# Antibody side chains against a charged helical face of S-adenosylmethionine decarboxylase

A helical surface that mixes acidic, basic and nonpolar side chains poses a chemical problem: a binder must cover the nonpolar patches without stripping water from charges it cannot pair. Here that surface belongs to S-adenosylmethionine decarboxylase proenzyme from Bacillota, and the binder is an antibody Fv. All structures and binding outcomes are computational estimates, and none has been measured.

Target: MAYSTYGRHITMDLREVAFEKLNDVRFLKEVMYEAAAQCGATVVGESFVQFSPQGVTGVLVLSESHLSIHTYPEEGFAAIDCYTCGYTVDPAVACDYLKAALGGRVVGYRALRRGSGAIEDLTTLHLAAANN

Starting antibody: VH: EVQLVESGGGLVQPGGSLRLSCAASGFDVIDDYMNWVRQAPGKGLEWVSYIFLLSTRSYYADSVKGRFTISRDNAKNSLYLQMNSLRAEDTAVYYCARRGSGSSSPGDFGHWGQGTLVTVSS VL: DIQLTQSPSSLSASVGDRVTITCQASQDIDDYLNWYQQKPGKAPKLLIYDASKLQTGVPSRFSGSGSGTDFTFTISSLQPEDIATYYCQQDDVGTPSTFGGGTKVEIK

A model of the two together, with the target as the first chain:
């Protein structure tokens, strides 16, 4: 099995998410760990910060790369990104779980293929598949 | 108000099977962190299994892995524990427990049912 | 699994006494430690969550402190209705939950 630089990267922005969800560092850590588990990723490290007066930044370091979130509870807004290396862990699975757990409305989404020298935008194909 | 009611306990022989149920009201089981916890007579508390919100993934204590299966039925708002290959050391009161996080009503941390007794004896 | 060492296993105290129970984790669990009260024949009742936060409806004589590996539960003035067994529980993210061995509290 050849080693490769192939990766998939999803960025997803949510609005209309409940303030108390976005300002709860323990809740966000719990749902991010479950999102990683749902897609079959292995967590090898983490960094989560609860800001004053509100807001959370969290990153899980995965064997397969990372999952991150940045929240603005006063705006009902979360910026999420999930990058996974290789072919076996699908970042869309993690993002789908996070959307379901957080709720709200997707207001931004990009699905990218990386590692071949060009960054390929596959968003249209991803959205067509997700809407099935 | 939040209520959890366990049922399905009873006397069973070693190697037998039993299915425990937990009927929930006052919240939706899909939205919360649901657990089974047991307590052998005269002993301390032992976590058995949990299932996390919106997840089909389940987690088990080593002592029950491969023998017990946690599940939920969101339409019936119920949690289940299927117990197979029962052993004498599985004798305990089994509690259904909720630990809300991020989606709970104020003051709704740590709700427990009354427990159901499982006795595994020849 | 994260092991919790709870001390003492039992104690006797007079009404009005300050009671202290300790719980030590085998690894850093931040503040993800809970305290429960259990009376004979009853389900456990959550008193303290996230090391120091008082559950709604719990009297203010109950308190908790600590983080990392060393945690303390305190009853500032023991009352007759506080006779029970007390348990700590770690609930760290990404690991199976575990309970301490319990502390039986009795009145002298």
């Amino acid at each position: 099995m050849a080693y490769s630089t192939y990766g998939r990267h999803i960025t997803m922005d949510l609005r209309e998410v409940a303030f108390e969800k976005l300002n709860d560092v323990r809740f966000l850590k719990e749902v991010m760990y479950e999102a990683a588990a749902q897609c079959g990723a292995t967590v090898v490290g983490e960094s989560f910060v609860q800001f004053s007066p509100q807001g959370v930044t969290g990153v899980l370091v995965l064997s397969e790369s990372h999952l991150s979130i940045h929240t603005y509870p006063e705006e009902g807004f979360a910026a999420i990104d999930c990058y996974t290396c290789g072919y076996t862990v699908d970042p869309a699975v993690a993002c789908d779980y996070l959307k379901a757990a957080l709720g709200g409305r997707v207001v931004g989404y990009r699905a990218l293929r990386r590692g071949s020298g060009a960054i390929e935008d596959l968003t249209t194909l991803h959205l067509a598949a997700a809407n099935n | 108000e939040v209520q959890l009611v366990e049922s399905g306990g009873g006397l069973v022989q070693p190697g037998g099977s039993l299915r425990l149920s937990c009927a929930a009201s006052g919240f939706d089981v899909i939205d919360d962190y649901m657990n089974w916890v047991r307590q052998a007579p005269g002993k301390g508390l032992e976590w058995v299994s949990y299932i996390f919100l919106l997840s089909t993934r389940s987690y088990y204590a080593d002592s029950v892995k491969g023998r017990f299966t946690i599940s939920r039925d969101n339409a019936k708002n119920s949690l289940y524990l299927q117990m197979n290959s029962l052993r004498a050391e599985d004798t305990a009161v089994y509690y259904c427990a909720r630990r809300g996080s991020g989606s709970s009503s104020p003051g709704d941390f740590g709700h427990w049912g009354q427990g159901t007794l499982v006795t595994v004896s020849s | 699994d994260i092991q919790l060492t709870q001390s003492p296993s039992s104690l006797s105290a007079s009404v009005g006494d300050r009671v202290t129970i300790t719980c030590q984790a085998s690894q850093d669990i931040d503040d993800y430690l809970n305290w429960y009260q259990q009376k004979p024949g009853k389900a456990p009742k959550l008193l303290i969550y996230d090391a120091s936060k008082l559950q709604t409806g719990v009297p203010s004589r109950f308190s908790g402190s600590g983080s990392g590996t060393d945690f303390t539960f305190t009853i500032s003035s023991l009352q007759p209705e506080d006779i029970a067994t007390y348990y700590c529980q770690q609930d760290d993210v990404g690991t199976p939950s575990t309970f301490g061995g319990g502390t039986k509290v009795e009145i002298k």

Numbering is sequential along each chain. Antibody residues are labeled heavy or light, and unlabeled residues belong to the target.

Initially, heavy CDR-H2 lies against E34, Q38 and the nonpolar groups of V31, Y97, A100 and A101. Light D50 and light D91 form salt bridges with R26, and light D30 pairs with K29.

## Round 1: light G94H

Light G94, in CDR-L3, only grazes Y33. Histidine here is predicted to be deleterious, and the change is dropped. The variant has no reliable pose, so the cause is uncertain; the loop may need glycine's flexibility or small size.

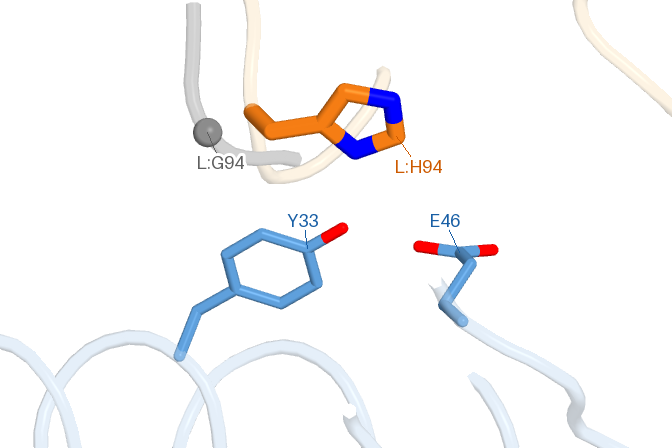
Light G94H is shown with target Y33 and E46, with the old side chain gray, the new one orange and target residues blue. These views use one predicted model apiece and draw its polar contacts as dashes; the text goes by what most predictions agree on, which may be fewer bonds.

## Round 2: heavy S101P

Heavy S101, in CDR-H3, makes marginal contact with F27. The calculation favors proline, which is carried forward.

The proline ring packs against F27, and neighboring residues gain backbone hydrogen bonds: heavy G102 to E30, and heavy S103 and S104 to D24. Light Y32 loses its hydrogen bond to K29. Proline probably both covers the aromatic ring and holds the loop in a suitable shape.

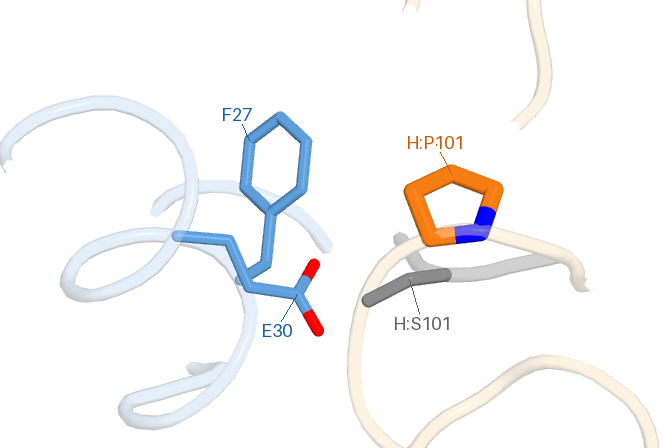
Heavy S101P is shown with target F27 and E30.

## Round 3: heavy Y33F and F52L

Heavy Y33, in CDR-H1, rests on E30, while heavy F52, in CDR-H2, covers E30, V31, E34 and Y97. The pair is strongly disfavored against the best design so far and is discarded. No dependable pose emerges. Leucine may cover the helix less well than a flat ring, but its effect cannot be separated from the lost hydroxyl.

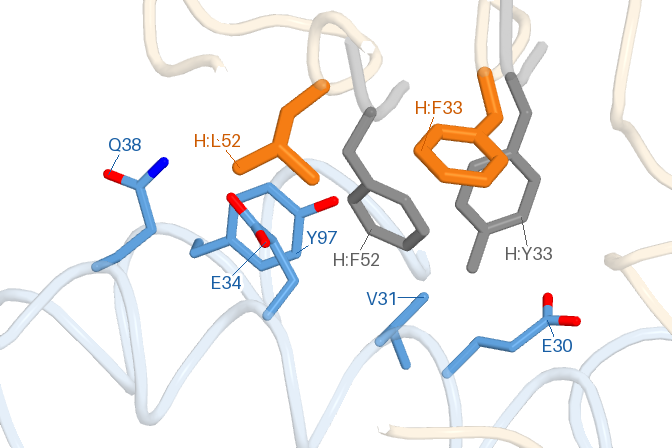
Heavy F52L and Y33F, laid onto the earlier design's pose, are shown with target E30, V31, E34, Q38 and Y97.

## Round 4: heavy Y33S and L53I

Heavy Y33 packs against E30, and heavy L53, in CDR-H2, hydrogen-bonds to Y97 through its backbone. These changes are predicted to be strongly deleterious and are not kept. With the pose unresolved, one possibility is that serine removes packing while offering nothing in exchange.

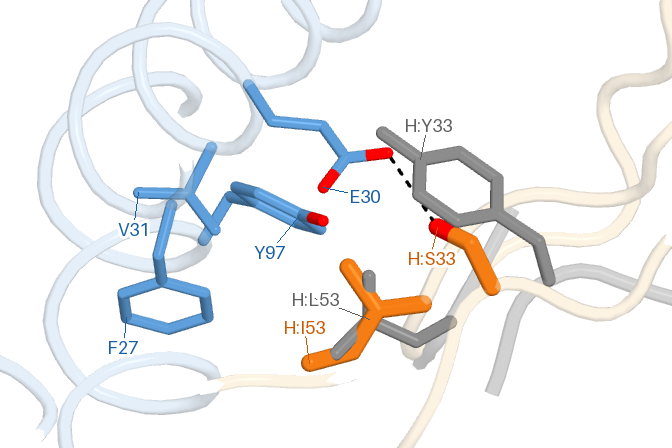
Heavy L53I and Y33S are shown with target F27, E30, V31 and Y97.

## Round 5: heavy Y33H, F52H, R57L and R99H

Heavy Y33 and F52 meet the helix around E30, and heavy R57 lies on A37 and Q38. Heavy R99 forms a salt bridge with E30 but sits near the like charge of R26. The calculation heavily disfavors the set, which is dropped. There is no credible pose, and although removing two positive charges near an acidic stretch could matter, no single change can be blamed.

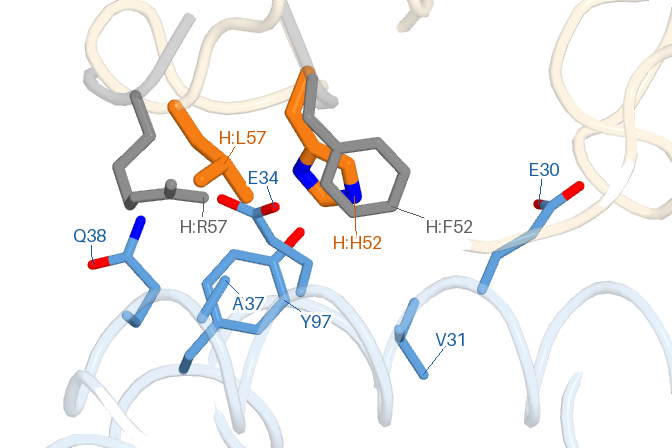
Heavy F52H and R57L, laid onto the earlier design's pose, are shown with target E30, V31, E34, A37, Q38 and Y97.

## Round 6: light D50Q

Light D50, in CDR-L2, now only brushes R26. Glutamine is predicted to be highly deleterious, so aspartate stays. The variant cannot be placed reliably. The carboxylate may help offset the charge of R26 even without close contact.

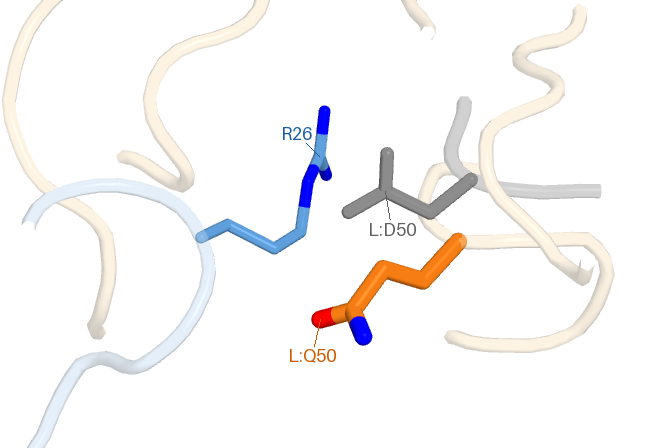
Light D50Q is shown with target R26.

## Round 7: heavy S103T

Heavy S103 makes a backbone hydrogen bond to D24, in a target loop. Threonine is strongly disfavored and is not retained. The pose becomes uncertain, perhaps because a branch so close to the backbone disturbs the shape of CDR-H3.

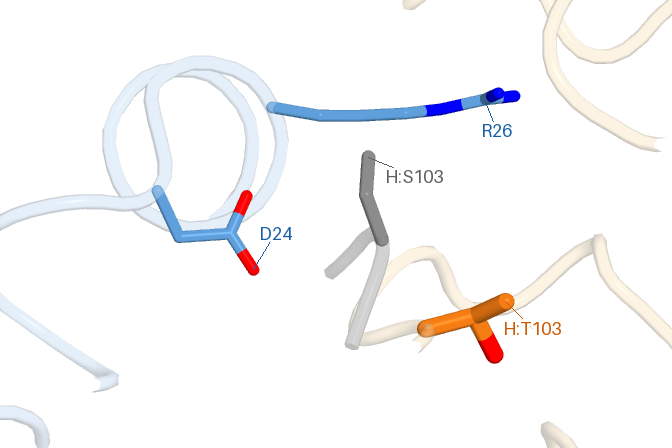
Heavy S103T is shown with target D24 and R26.

## Round 8: heavy S55R

Heavy S55, in CDR-H2, hydrogen-bonds to E34 and Q38. A large deleterious effect is predicted for arginine, and serine remains. No trustworthy pose is found. Arginine complements glutamate in charge, but is probably too long for a position where a short hydroxyl already reaches two partners.

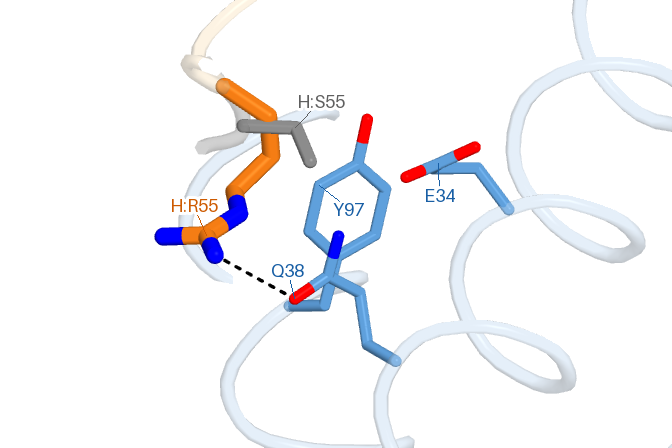
Heavy S55R is shown with target E34, Q38 and Y97.

## Round 9: heavy Y33K and L53I

The starting contacts are again heavy Y33 on E30 and the heavy L53 backbone bond to Y97. This pair is predicted to be beneficial and enters the best design so far.

Heavy I53 keeps the backbone bond, while heavy K33 has no persistent target contact. Heavy F52 loses its packing on Y97, and heavy R99 its salt bridge with E30, so the contacts do not explain the gain. Round 4 differs only at heavy position 33, showing that lysine is preferred to serine there, possibly for its charge near E30.

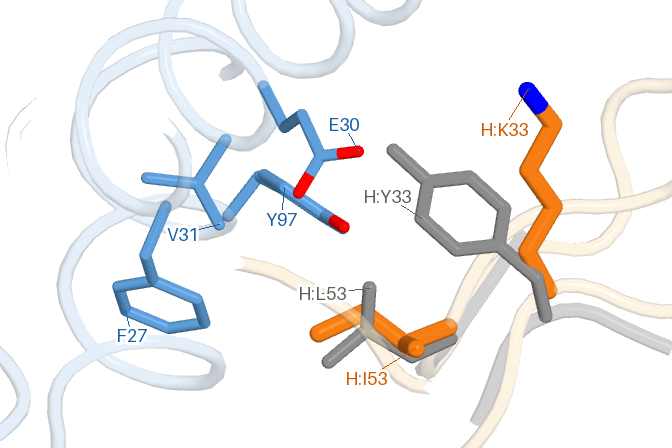
Heavy L53I and Y33K are shown with target F27, E30, V31 and Y97.

## Round 10: heavy L54Y and R99Y, light D91W and G94V

Heavy L54 covers A100 and A101, and heavy R99 lies near R26. Light D91 holds R26 through a salt bridge and a backbone hydrogen bond, and light G94 skims Y33. The calculation disfavors the combination, and it is set aside.

Heavy Y54 still covers both alanines, heavy Y99 has no lasting contact, and light V94 packs on Y33. Light W91 lies against R26 and E30 and hydrogen-bonds to E30. Heavy G102 and S103 lose their backbone bonds. The added packing may not repay the loss of these bonds and the salt bridge.

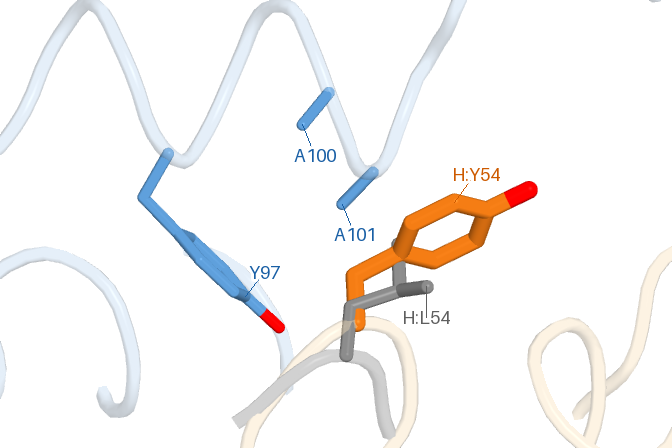
Heavy L54Y is shown with target Y97, A100 and A101.

## Round 11: heavy F52Y and G102D, light V93F and G94V

Heavy F52 packs on E30, V31 and E34, and the heavy G102 backbone bonds to E30. Light V93 touches R26, K29, E30 and Y33, with light G94 at the edge of Y33. Together the changes are predicted to be strongly deleterious, and none is kept. No reliable pose results. Crowding is plausible, as is repulsion between the new aspartate and E30.

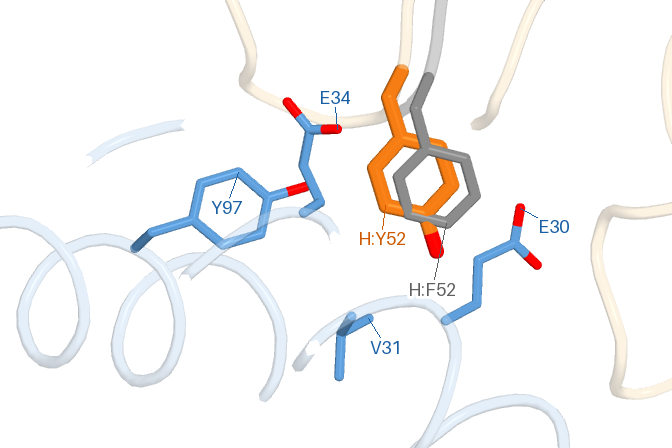
Heavy F52Y is shown with target E30, V31, E34 and Y97.

## Round 12: heavy D28T, R57N and D108R, light V93P

Heavy D28 and D108 have no stable target contacts. Heavy R57 rests on A37 and Q38, and light V93 spans R26, K29, E30 and Y33. The set is favored by the calculation and carried forward.

Heavy T28 and R108 also lack stable contacts, heavy N57 grazes E34, A37 and Q38, and light P93 packs on K29, E30 and Y33. Light D91 releases R26, which now pairs with light D31 and packs against light D50. Light Y32 gains contact with E30. A stiffer CDR-L3 or a more positive net charge could contribute, but neither is isolated.

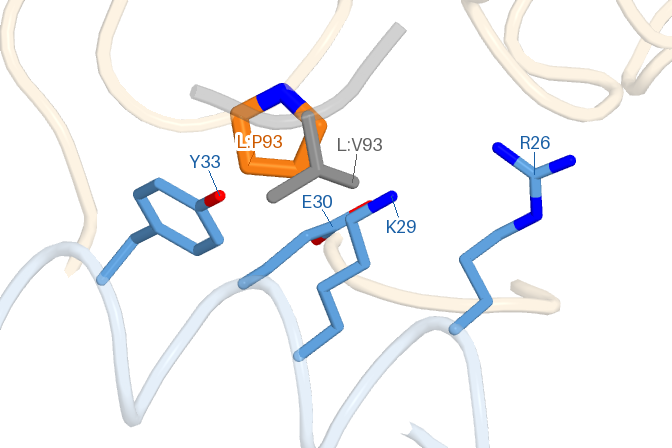
Light V93P is shown with target R26, K29, E30 and Y33.

## Round 13: heavy I53Y, L54I and G102F, light D31E

Heavy I53 now packs on F27 and bonds to Y97, heavy L54 covers A100 and A101, and heavy G102 bonds to E30. Light D31 pairs with R26. The calculation strongly disfavors these changes, and they are discarded.

Heavy Y53 keeps the Y97 bond, packs on V31 and hydrogen-bonds to E30, while heavy K33 gains a salt bridge with E30. However, heavy I54 covers only A100, heavy F102 trades its backbone bond for packing on K21 and F27, and light E31 loses R26. Light Y32, D50 and P93 also lose contacts, suggesting that the larger side chains unseat the light chain.

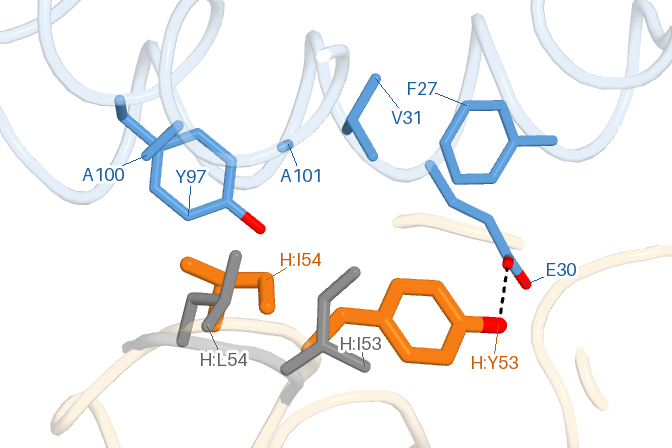
Heavy I53Y and L54I are shown with target F27, E30, V31, Y97, A100 and A101.

## Round 14: light S97Y

Light S97, in CDR-L3, has no consistent contact with the target. Tyrosine is predicted to be highly deleterious and is dropped. The pose is unresolved and the contacts offer no explanation, though a large ring might displace neighboring loops.

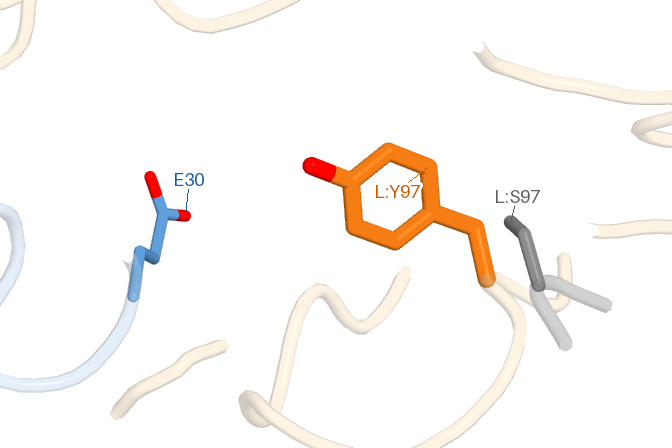
Light S97Y is shown with target E30.

## Round 15: heavy S58G

Heavy S58, in CDR-H2, makes no steady target contact. Glycine is predicted to be beneficial and is kept.

Heavy G58 also makes none, but adjacent heavy N57 gains a hydrogen bond to E34, and heavy S104 a backbone bond to D24. Heavy K33 approaches the like charge of R26, and contacts from heavy S103 to D24, light D31 to R26 and light Y32 to E30 are lost. The benefit is probably indirect, with glycine letting CDR-H2 adjust.

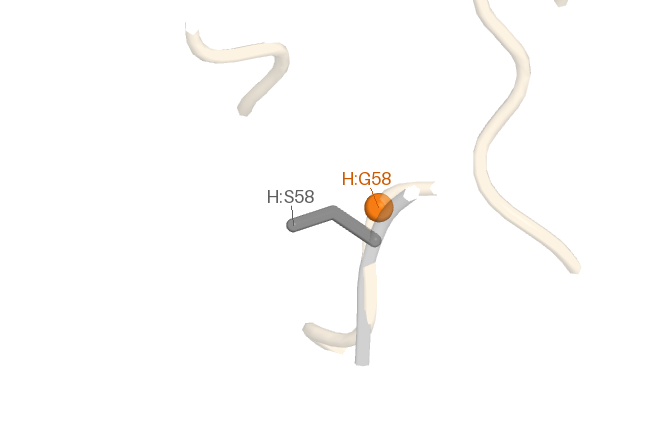
Heavy S58G is shown, with no target residue close enough to draw.

## The resulting design

The best design overall carries heavy D28T, Y33K, L53I, R57N, S58G, S101P and D108R, plus light V93P. The calculation strongly favors it over the start and models its interface with confidence.

Final antibody: VH: EVQLVESGGGLVQPGGSLRLSCAASGFTVIDDKMNWVRQAPGKGLEWVSYIFILSTNGYYADSVKGRFTISRDNAKNSLYLQMNSLRAEDTAVYYCARRGPGSSSPGRFGHWGQGTLVTVSS VL: DIQLTQSPSSLSASVGDRVTITCQASQDIDDYLNWYQQKPGKAPKLLIYDASKLQTGVPSRFSGSGSGTDFTFTISSLQPEDIATYYCQQDDPGTPSTFGGGTKVEIK

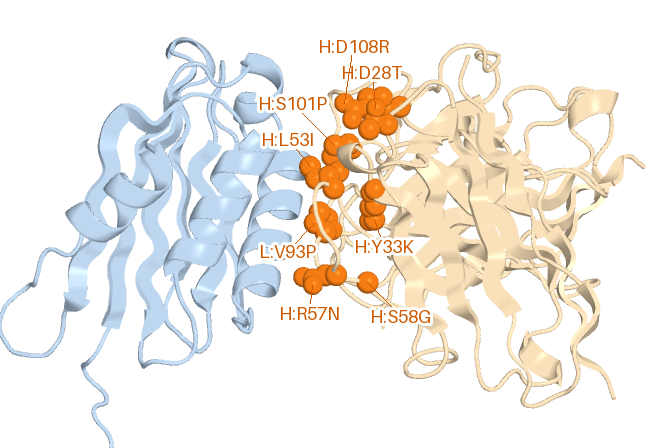
The whole final complex is shown with the target pale blue, the antibody pale orange and side chains that differ from the start as orange spheres.

## What the predictions favor at this site

The predictions favor compact nonpolar contacts bordered by short polar groups. Heavy F52 lays a ring across E30, V31 and E34, heavy L54 covers A100 and A101, and the heavy I53 backbone bonds to Y97. E34 takes hydrogen bonds from heavy S55, N57 and Y59. In CDR-H3, proline at heavy 101 covers F27, followed by small residues whose backbones reach E30 and D24.

Around R26 and K29, the favored design keeps aspartates at light 30, 50 and 91, with light Y32 and P93 packing alongside. Lysine at heavy 33 and glycine at heavy 58 are favored for less direct reasons.

The single changes argue against enlarging heavy S55, heavy S103, light G94 or light S97, and against replacing light D50 with neutral glutamine. Replacing heavy F52 or G102 is also disfavored, although that evidence comes only from combined changes.